# Exploring a nanobody interface with a DUF302 domain-containing protein

The starting design is a 125-residue nanobody (VHH) that meets its target, a DUF302 domain-containing protein, with all three CDR loops. The structures and binding effects described here come from computation, not from experiment.

Target sequence: MSYYFTKTIEANFEDAIEKVTQALKSEGFGVLTEIDVKETLKKKLDVDFKKYKILGACNPPYAYKALQAEDKIGTMLPCNVIVIEQEENKIEVAAVDPVASMQAIKNESLSPIAGEIQAKLRKVIDSL

Starting nanobody: QVQLVESGGGSVQAGGSLRLSCVASGDTFYIQSMGWFRQAPGKEREGVAALKKLSGSTYYADSVKGRFTVSLDNAKNTVYLQMNSLKPEDTALYYCAANTVYSFNILKPSKYDYWGQGTQVTVSA

Co-folded model of the target and the binder:
Amino acid sequence: MSYYFTKTIEANFEDAIEKVTQALKSEGFGVLTEIDVKETLKKKLDVDFKKYKILGACNPPYAYKALQAEDKIGTMLPCNVIVIEQEENKIEVAAVDPVASMQAIKNESLSPIAGEIQAKLRKVIDSL
Amino acid sequence: QVQLVESGGGSVQAGGSLRLSCVASGDTFYIQSMGWFRQAPGKEREGVAALKKLSGSTYYADSVKGRFTVSLDNAKNTVYLQMNSLKPEDTALYYCAANTVYSFNILKPSKYDYWGQGTQVTVSA
Repeated sequence: MSYYFTKTIEANFEDAIEKVTQALKSEGFGVLTEIDVKETLKKKLDVDFKKYKILGACNPPYAYKALQAEDKIGTMLPCNVIVIEQEENKIEVAAVDPVASMQAIKNESLSPIAGEIQAKLRKVIDSL
Repeated sequence: QVQLVESGGGSVQAGGSLRLSCVASGDTFYIQSMGWFRQAPGKEREGVAALKKLSGSTYYADSVKGRFTVSLDNAKNTVYLQMNSLKPEDTALYYCAANTVYSFNILKPSKYDYWGQGTQVTVSA
């Protein structure tokens, strides 16, 4: 069982990030956090790594409902979307599957929330 | 929807200073960057200074580096432009802009979704 949705697109890295963040916005997600993994690894370990960005995406109405239902759900928020340059002009974009990631949480009131976010993130990836 | 309101424009002699303010309101959650742009009569709108909201990184046009400083007060959703050592060529209508899609080139006007009405800066010789 996969814990993510993914699609590989023909684009440069920067354009792929712009495209995915536009798709996220169209489904109500804003980007709250970012990690430039290549830059971080170069700075911390002096190693060269491929272009890899982690974006923390949040849909506020759904995040609020989730936090009301399960206050420790914040350990699994925001929803991460990653952008990876696998080869020149070959960019893989992946989003977490929140239904898979929340399997450890025994709280039935989360099921419809996770399902709706799952559908939105699948749609984001499919639209790329 | 995002609304942007500029203030702080005016007339000043060369060598003087002005501080522009831009208050963002409405659906500001989605803002990724904010910036200042300017347009002189008969010229194209050009980027002046901008910053990325998440990282705090700032970007400046070469013509203003060392003279202008952009900053953000997140609590007030307000971006500022401190303009020092003003020159007559800085005379322009100054616009605040916000962009809601993550972008790498944030000094390009085409990357911005929302615009203020502008505030006039006039620098006399």

Numbering is sequential along each chain, with no antibody scheme. CDR3 lies along the target helix bearing E14, I17, E18, T21 and K25, while CDR1 and CDR2 cover target G28 through T33. Below, residues belong to the nanobody unless marked as the target's. Each variant is built on and compared with the template, the best design so far.

## F29L and Y114L

Problem: F29 in CDR1 rests on target G30, L32, C58 and P60, while Y114 in CDR3 grazes target K25. What does F29->L + Y114->L do?

Solution: The modelled interaction gets weaker, and the template stays. No reliable pose emerges, so the effect of removing either ring is unclear.

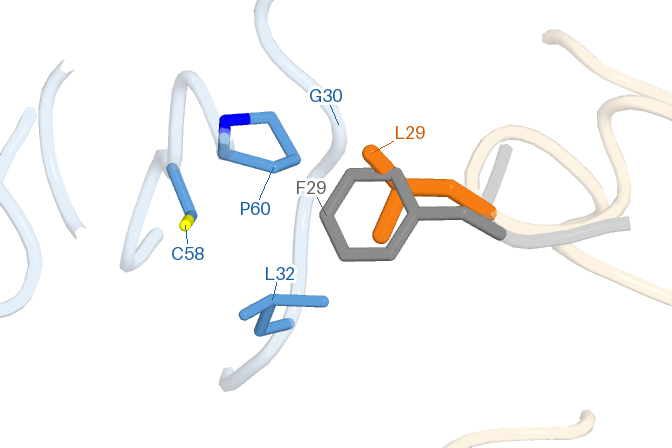
F29->L beside target G30, L32, C58 and P60, with the old side chain gray, the new one orange and target residues blue. In every panel, a dashed line is a polar contact in that particular model; the text goes by what most predictions agree on, which may be fewer bonds.

## Y102I

Problem: Y102 in CDR3 contacts target I17, T21 and E34, and hydrogen-bonds to target K53 and, through its backbone, T21. How does Y102->I fare?

Solution: It is expected to enhance affinity greatly and becomes the template. Isoleucine gives up the K53 bond, keeps the other contacts and adds target V31. A branched hydrocarbon probably suits this largely nonpolar patch better than a long phenol.

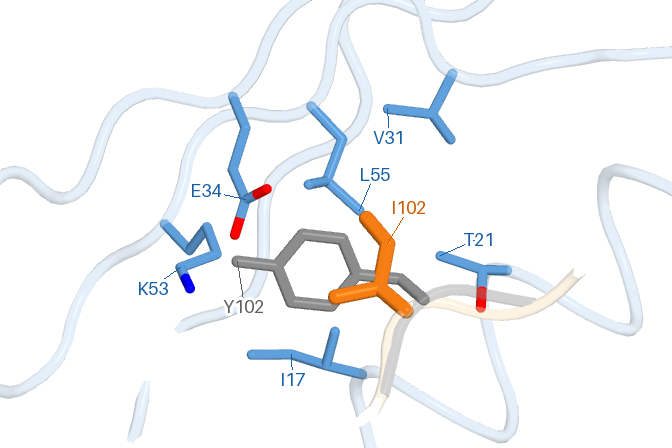
Y102->I amid target I17, T21, V31, E34 and K53.

## Y30F and L54I

Problem: Y30 in CDR1 lies against target K25, G28, F29 and G30, bonding to the G28 backbone. L54 in CDR2 covers target V31, L32 and T33. What follows from Y30->F + L54->I?

Solution: Predicted affinity is about the same, so the template stands. Only the hydrogen bond disappears, suggesting that the ring matters more than its hydroxyl.

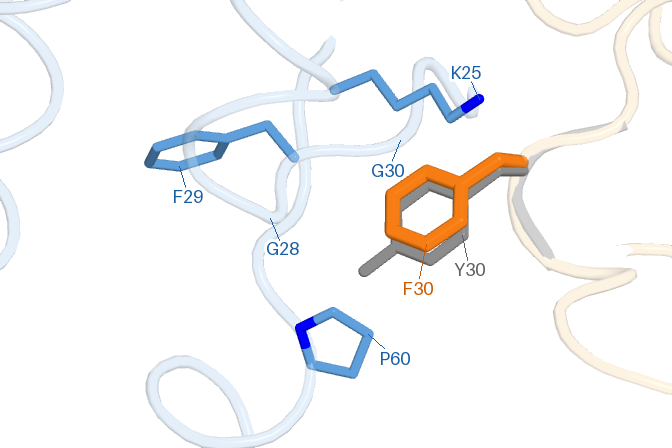
Y30->F near target K25, G28, F29 and G30.

## N99L and I106L

Problem: Neither N99 nor I106, both in CDR3, touches the target consistently. Does N99->L + I106->L matter?

Solution: The pair is computed to be favorable and is carried forward. Neither leucine makes a steady contact, though S103 now nestles against target E18. An effect on loop shape is possible, but the contacts offer little explanation.

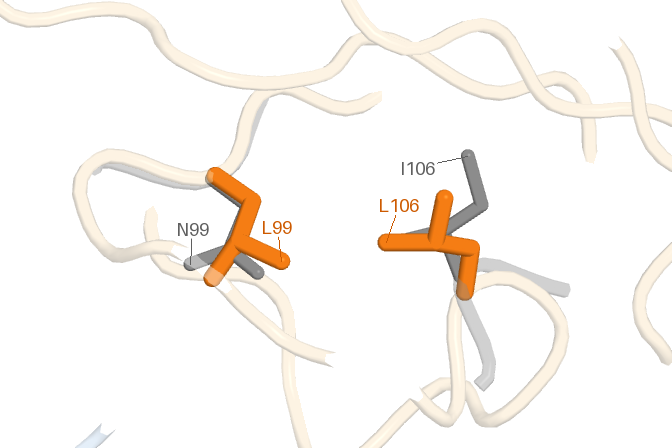
N99->L + I106->L, with no target residue close enough to draw.

## Y30L and T100N

Problem: Y30 covers target G28 through G30, and T100 in CDR3 touches and hydrogen-bonds to target K25. What about Y30->L + T100->N?

Solution: The modelled interaction gets much weaker, leaving the template in place. L30 only brushes the target, and N100 touches target K25 without the bond. Either loss could outweigh a new salt bridge from D113 to that lysine.

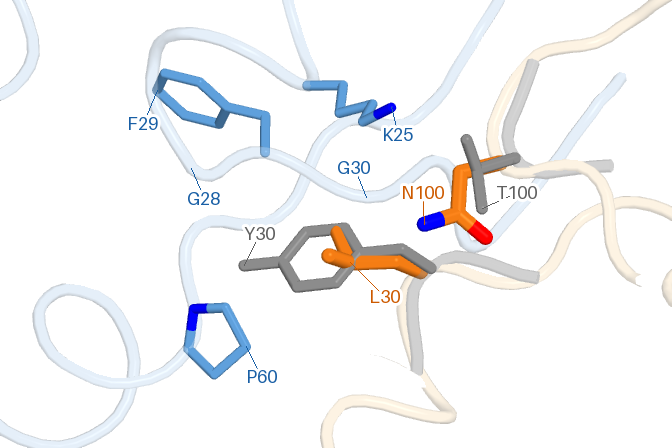
Y30->L + T100->N near target K25, G28, F29 and G30.

## Y30V and K111M

Problem: Y30 bonds to the target G28 backbone, and K111 in CDR3 forms a salt bridge with target E18. How does Y30->V + K111->M compare?

Solution: A large drop in affinity is predicted, and both changes are discarded. The pose is uncertain; the missing ring, the missing charge or both could be responsible.

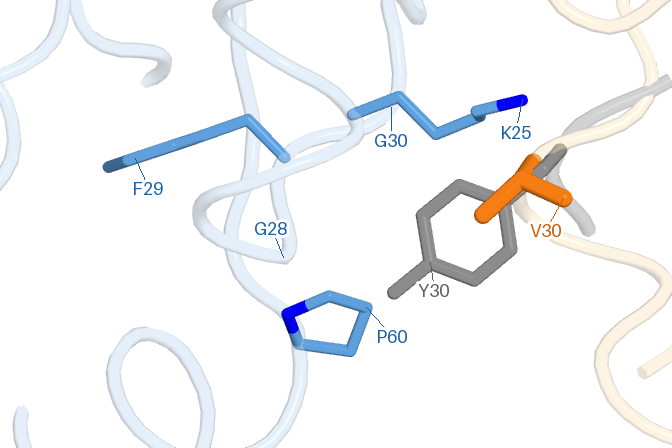
Y30->V near target K25, G28, F29 and G30.

## I102Y

Problem: I102 sits against target I17, T21, V31 and E34. What happens with I102->Y, the original residue, in the current template?

Solution: This is computed to be strongly unfavorable, so isoleucine stays. Tyrosine hydrogen-bonds to target E34 and K53 but misses V31, and Q32, V101 and S103 each lose a contact. Nonpolar fit seems worth more here than extra hydrogen bonds.

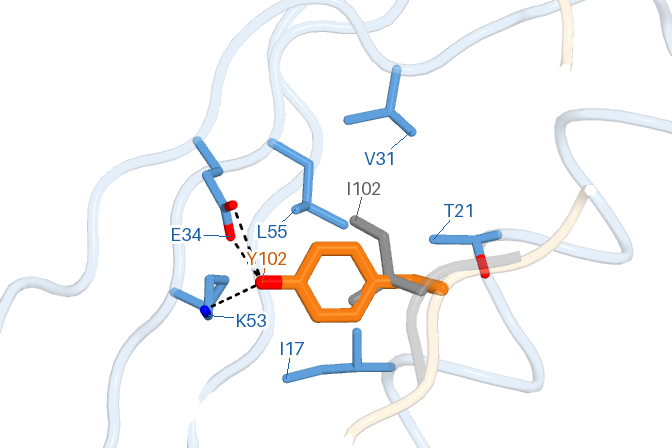
I102->Y amid target I17, T21, V31, E34 and K53.

## S103F

Problem: S103 in CDR3 touches and hydrogen-bonds to target E18. What is the effect of S103->F?

Solution: It is expected to reduce affinity and is not kept. Phenylalanine leans on the glutamate but cannot donate a side-chain hydrogen bond, a likely cause. Q32 also loses its bond to target V31.

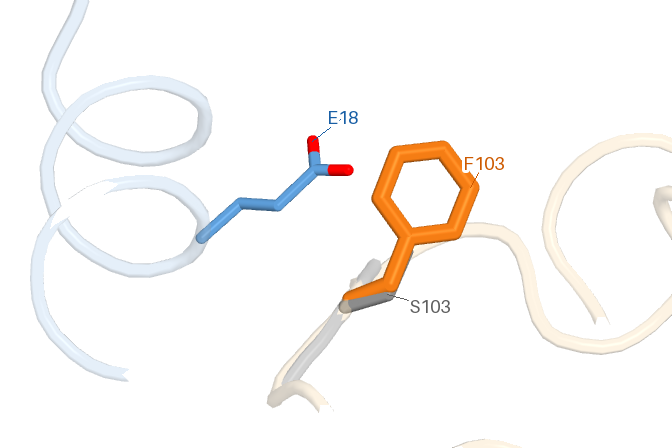
S103->F beside target E18.

## Q32M and Y114E

Problem: Q32 in CDR1 hydrogen-bonds to the target V31 backbone, and Y114 skims target K25. Where does Q32->M + Y114->E lead?

Solution: The modelled interaction is essentially unchanged, as is the template. M32 rests on target V31, I102 loses that contact, and E114 finds no steady partner. Nonpolar contact may compensate for the lost bond.

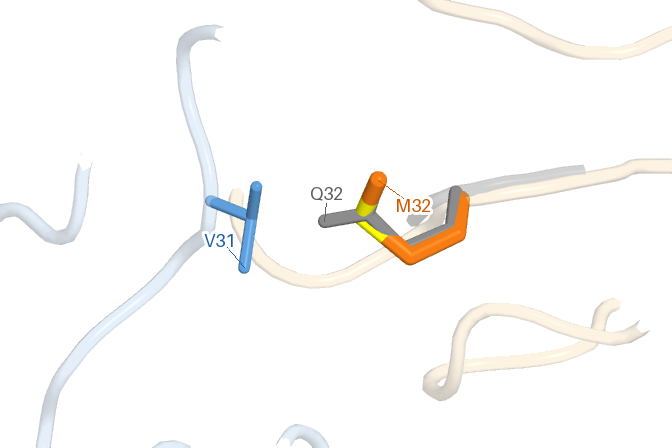
Q32->M beside target V31.

## F29L and Y30W

Problem: F29 meets target G30, L32, C58 and P60, while Y30 spans target K25 and G28 through G30. How does F29->L + Y30->W turn out?

Solution: Predicted affinity falls sharply, and the template holds. L29 has no lasting contact. W30 reaches target P60 but loses K25 and the G28 bond, so a larger ring apparently cannot cover for its smaller neighbor.

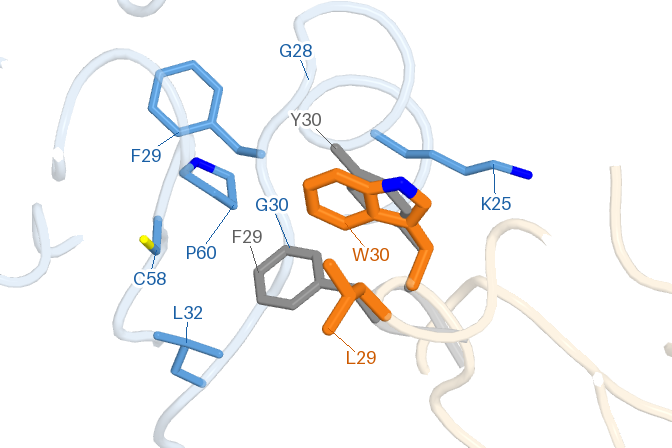
F29->L + Y30->W near target K25, G28, G30, L32, C58 and P60.

## S103D

Problem: The S103 hydroxyl bonds to target E18. What does S103->D bring?

Solution: The modelled interaction gets weaker, so serine remains. Aspartate replaces the bond with a negative charge close to the glutamate, probably causing repulsion. CDR1 also loses contacts with target V31 and C58.

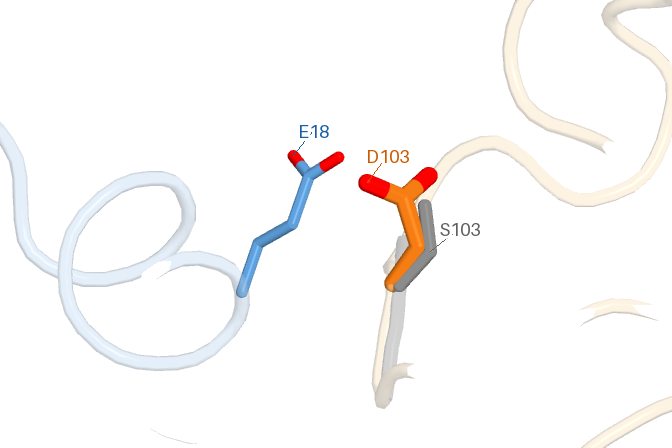
S103->D beside target E18.

## I102S and F104L

Problem: I102 contacts target I17, T21, V31 and E34, and F104 in CDR3 covers target E14 and I17. What comes of I102->S + F104->L?

Solution: The pair is expected to reduce affinity greatly and is dropped. S102 retains the backbone bond to target T21 and bonds to E34, while L104 touches only target E14. Neither covers target I17, and lost nonpolar contact is the likely cost.

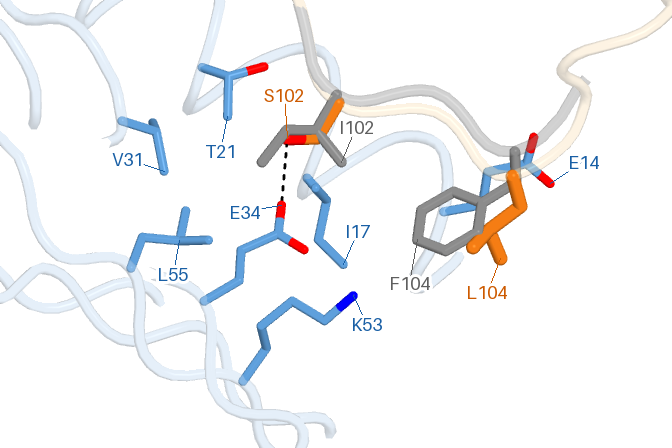
I102->S + F104->L near target E14, I17, T21, V31 and E34.

## V101I and I102Y

Problem: V101 in CDR3 lies on target T21 and Q22, next to where I102 reaches target V31. How does V101->I + I102->Y perform?

Solution: It is computed to be unfavorable, and the template is retained. I101 keeps the same partners, and Y102 again trades target V31 for polar bonds. The penalty is smaller than with I102->Y alone, which the contacts at 101 do not explain.

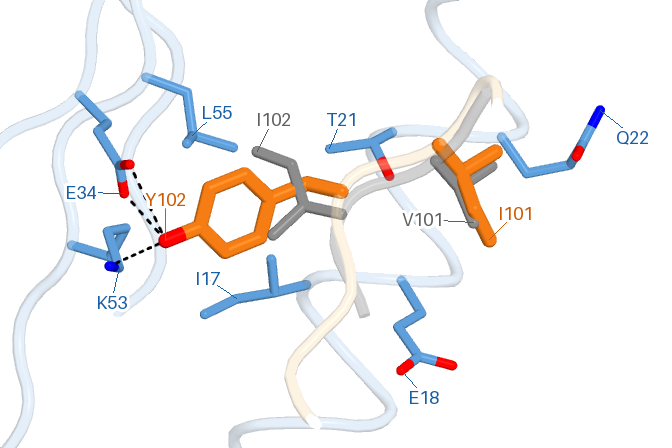
V101->I + I102->Y near target I17, T21, Q22, E34 and K53.

## F29L and Y30N

Problem: F29 and Y30 together cover the target surface around G30. What results from F29->L + Y30->N?

Solution: The modelled interaction weakens greatly, and neither change is adopted. No dependable pose is found. Removing both rings plausibly leaves CDR1 too little surface to rest on the target.

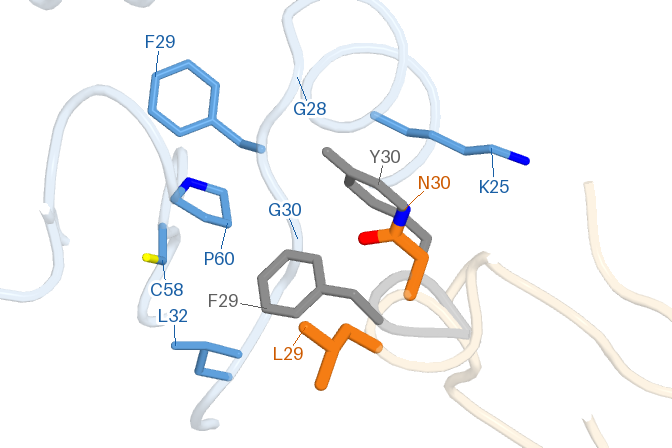
F29->L + Y30->N near target G28, G30, L32, C58 and P60.

## S103Y and F104G

Problem: S103 bonds to target E18, and F104 lies over target E14 and I17. What does S103->Y + F104->G yield?

Solution: Much lower affinity is expected, so the template continues. The binding pose is unresolved. Tyrosine may crowd the serine's site, while glycine removes a ring and may loosen the loop.

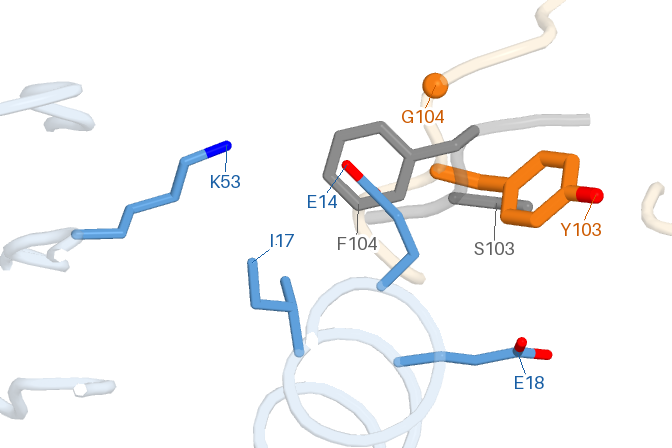
S103->Y + F104->G near target E14, I17 and E18.

## Q32Y and K111Y

Problem: Q32 bonds to the target V31 backbone, and K111 pairs with target E18. What is the outcome of Q32->Y + K111->Y?

Solution: The combination is computed to be highly unfavorable and is set aside. Both interactions vanish, with Y32 just grazing target E34. I102 and S103 also lose their hydrogen bonds, suggesting that CDR3 is displaced.

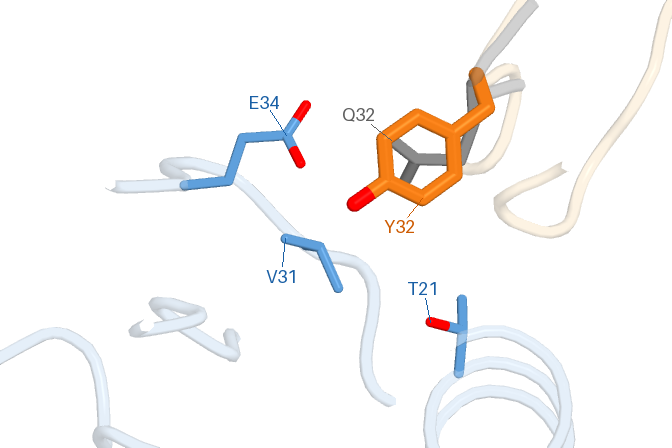
Q32->Y near target T21, V31 and E34.

## K52R and N105K

Problem: K52 in CDR2 forms a salt bridge with target E34, close to the like-charged target K53. N105 in CDR3 has no steady contact. What does K52->R + N105->K change?

Solution: The modelled interaction gets stronger, making this the new template. R52 keeps the bridge and the nearby like charge, K105 brushes target D15, and L54 gains target E34. Both new residues may suit their acidic neighbors, but their contributions cannot be separated.

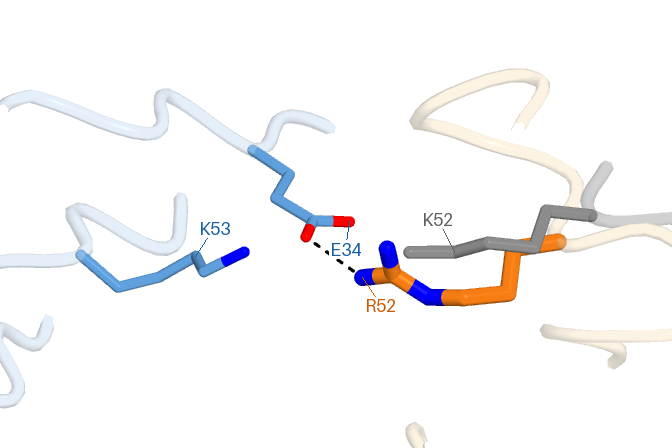
K52->R beside target E34 and K53.

## S55I

Problem: S55 in CDR2 makes only glancing contact with target E34. Does S55->I make a difference?

Solution: Predicted affinity hardly moves, and the template is kept. Isoleucine is just as peripheral. R52 is no longer close to target K53 and L54 loses target E34, effects that may cancel.

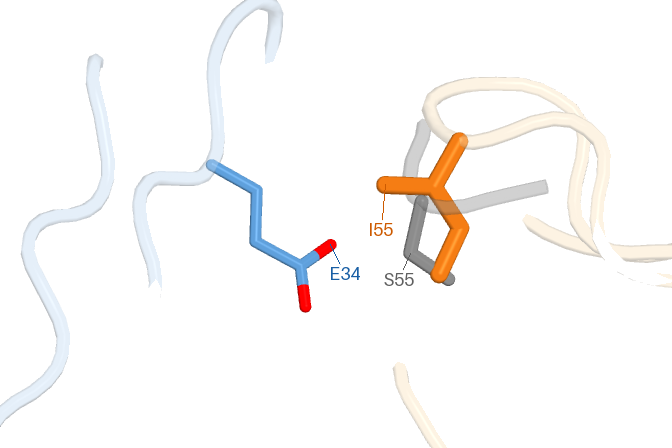
S55->I beside target E34.

## The final design and what the target wants

The best design carries K52->R + N99->L + Y102->I + N105->K + I106->L. Its interface is modelled with confidence, and its predicted binding is far stronger than at the start.

Final nanobody: QVQLVESGGGSVQAGGSLRLSCVASGDTFYIQSMGWFRQAPGKEREGVAALRKLSGSTYYADSVKGRFTVSLDNAKNTVYLQMNSLKPEDTALYYCAALTVISFKLLKPSKYDYWGQGTQVTVSA

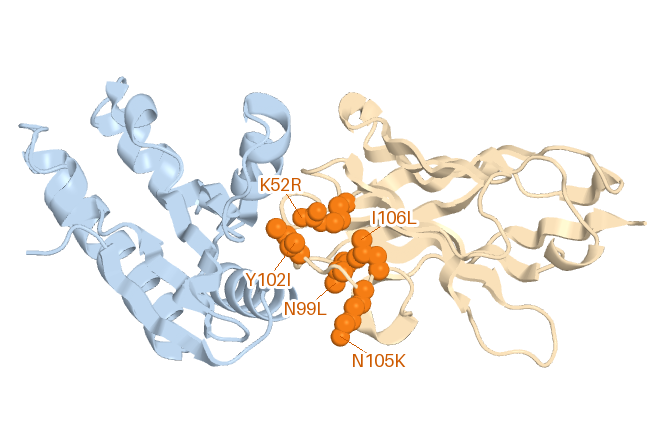
The final complex, with the target pale blue, the nanobody pale orange and side chains that differ from the start as orange spheres.

The predictions favor a nonpolar center, with isoleucine at 102 against target I17, T21 and V31, flanked by V101 and F104. In CDR1, they favor phenylalanine at 29 and tyrosine or phenylalanine at 30, though the evidence comes from paired changes. A branched hydrocarbon at 54 suits target V31 through T33.

Around this center, the favored design offers target E18 a small hydrogen-bond donor at 103 and a positive charge at 111. T100 bonds to target K25, Q32 to the target V31 backbone, and R52 pairs with target E34. The leucines at 99 and 106 and the lysine at 105 are worth retaining despite little direct contact.

The predictions argue against tyrosine at 102, bulk or negative charge at 103, and combinations that strip away the aromatic rings at 29, 30 or 104 or the charge at 111.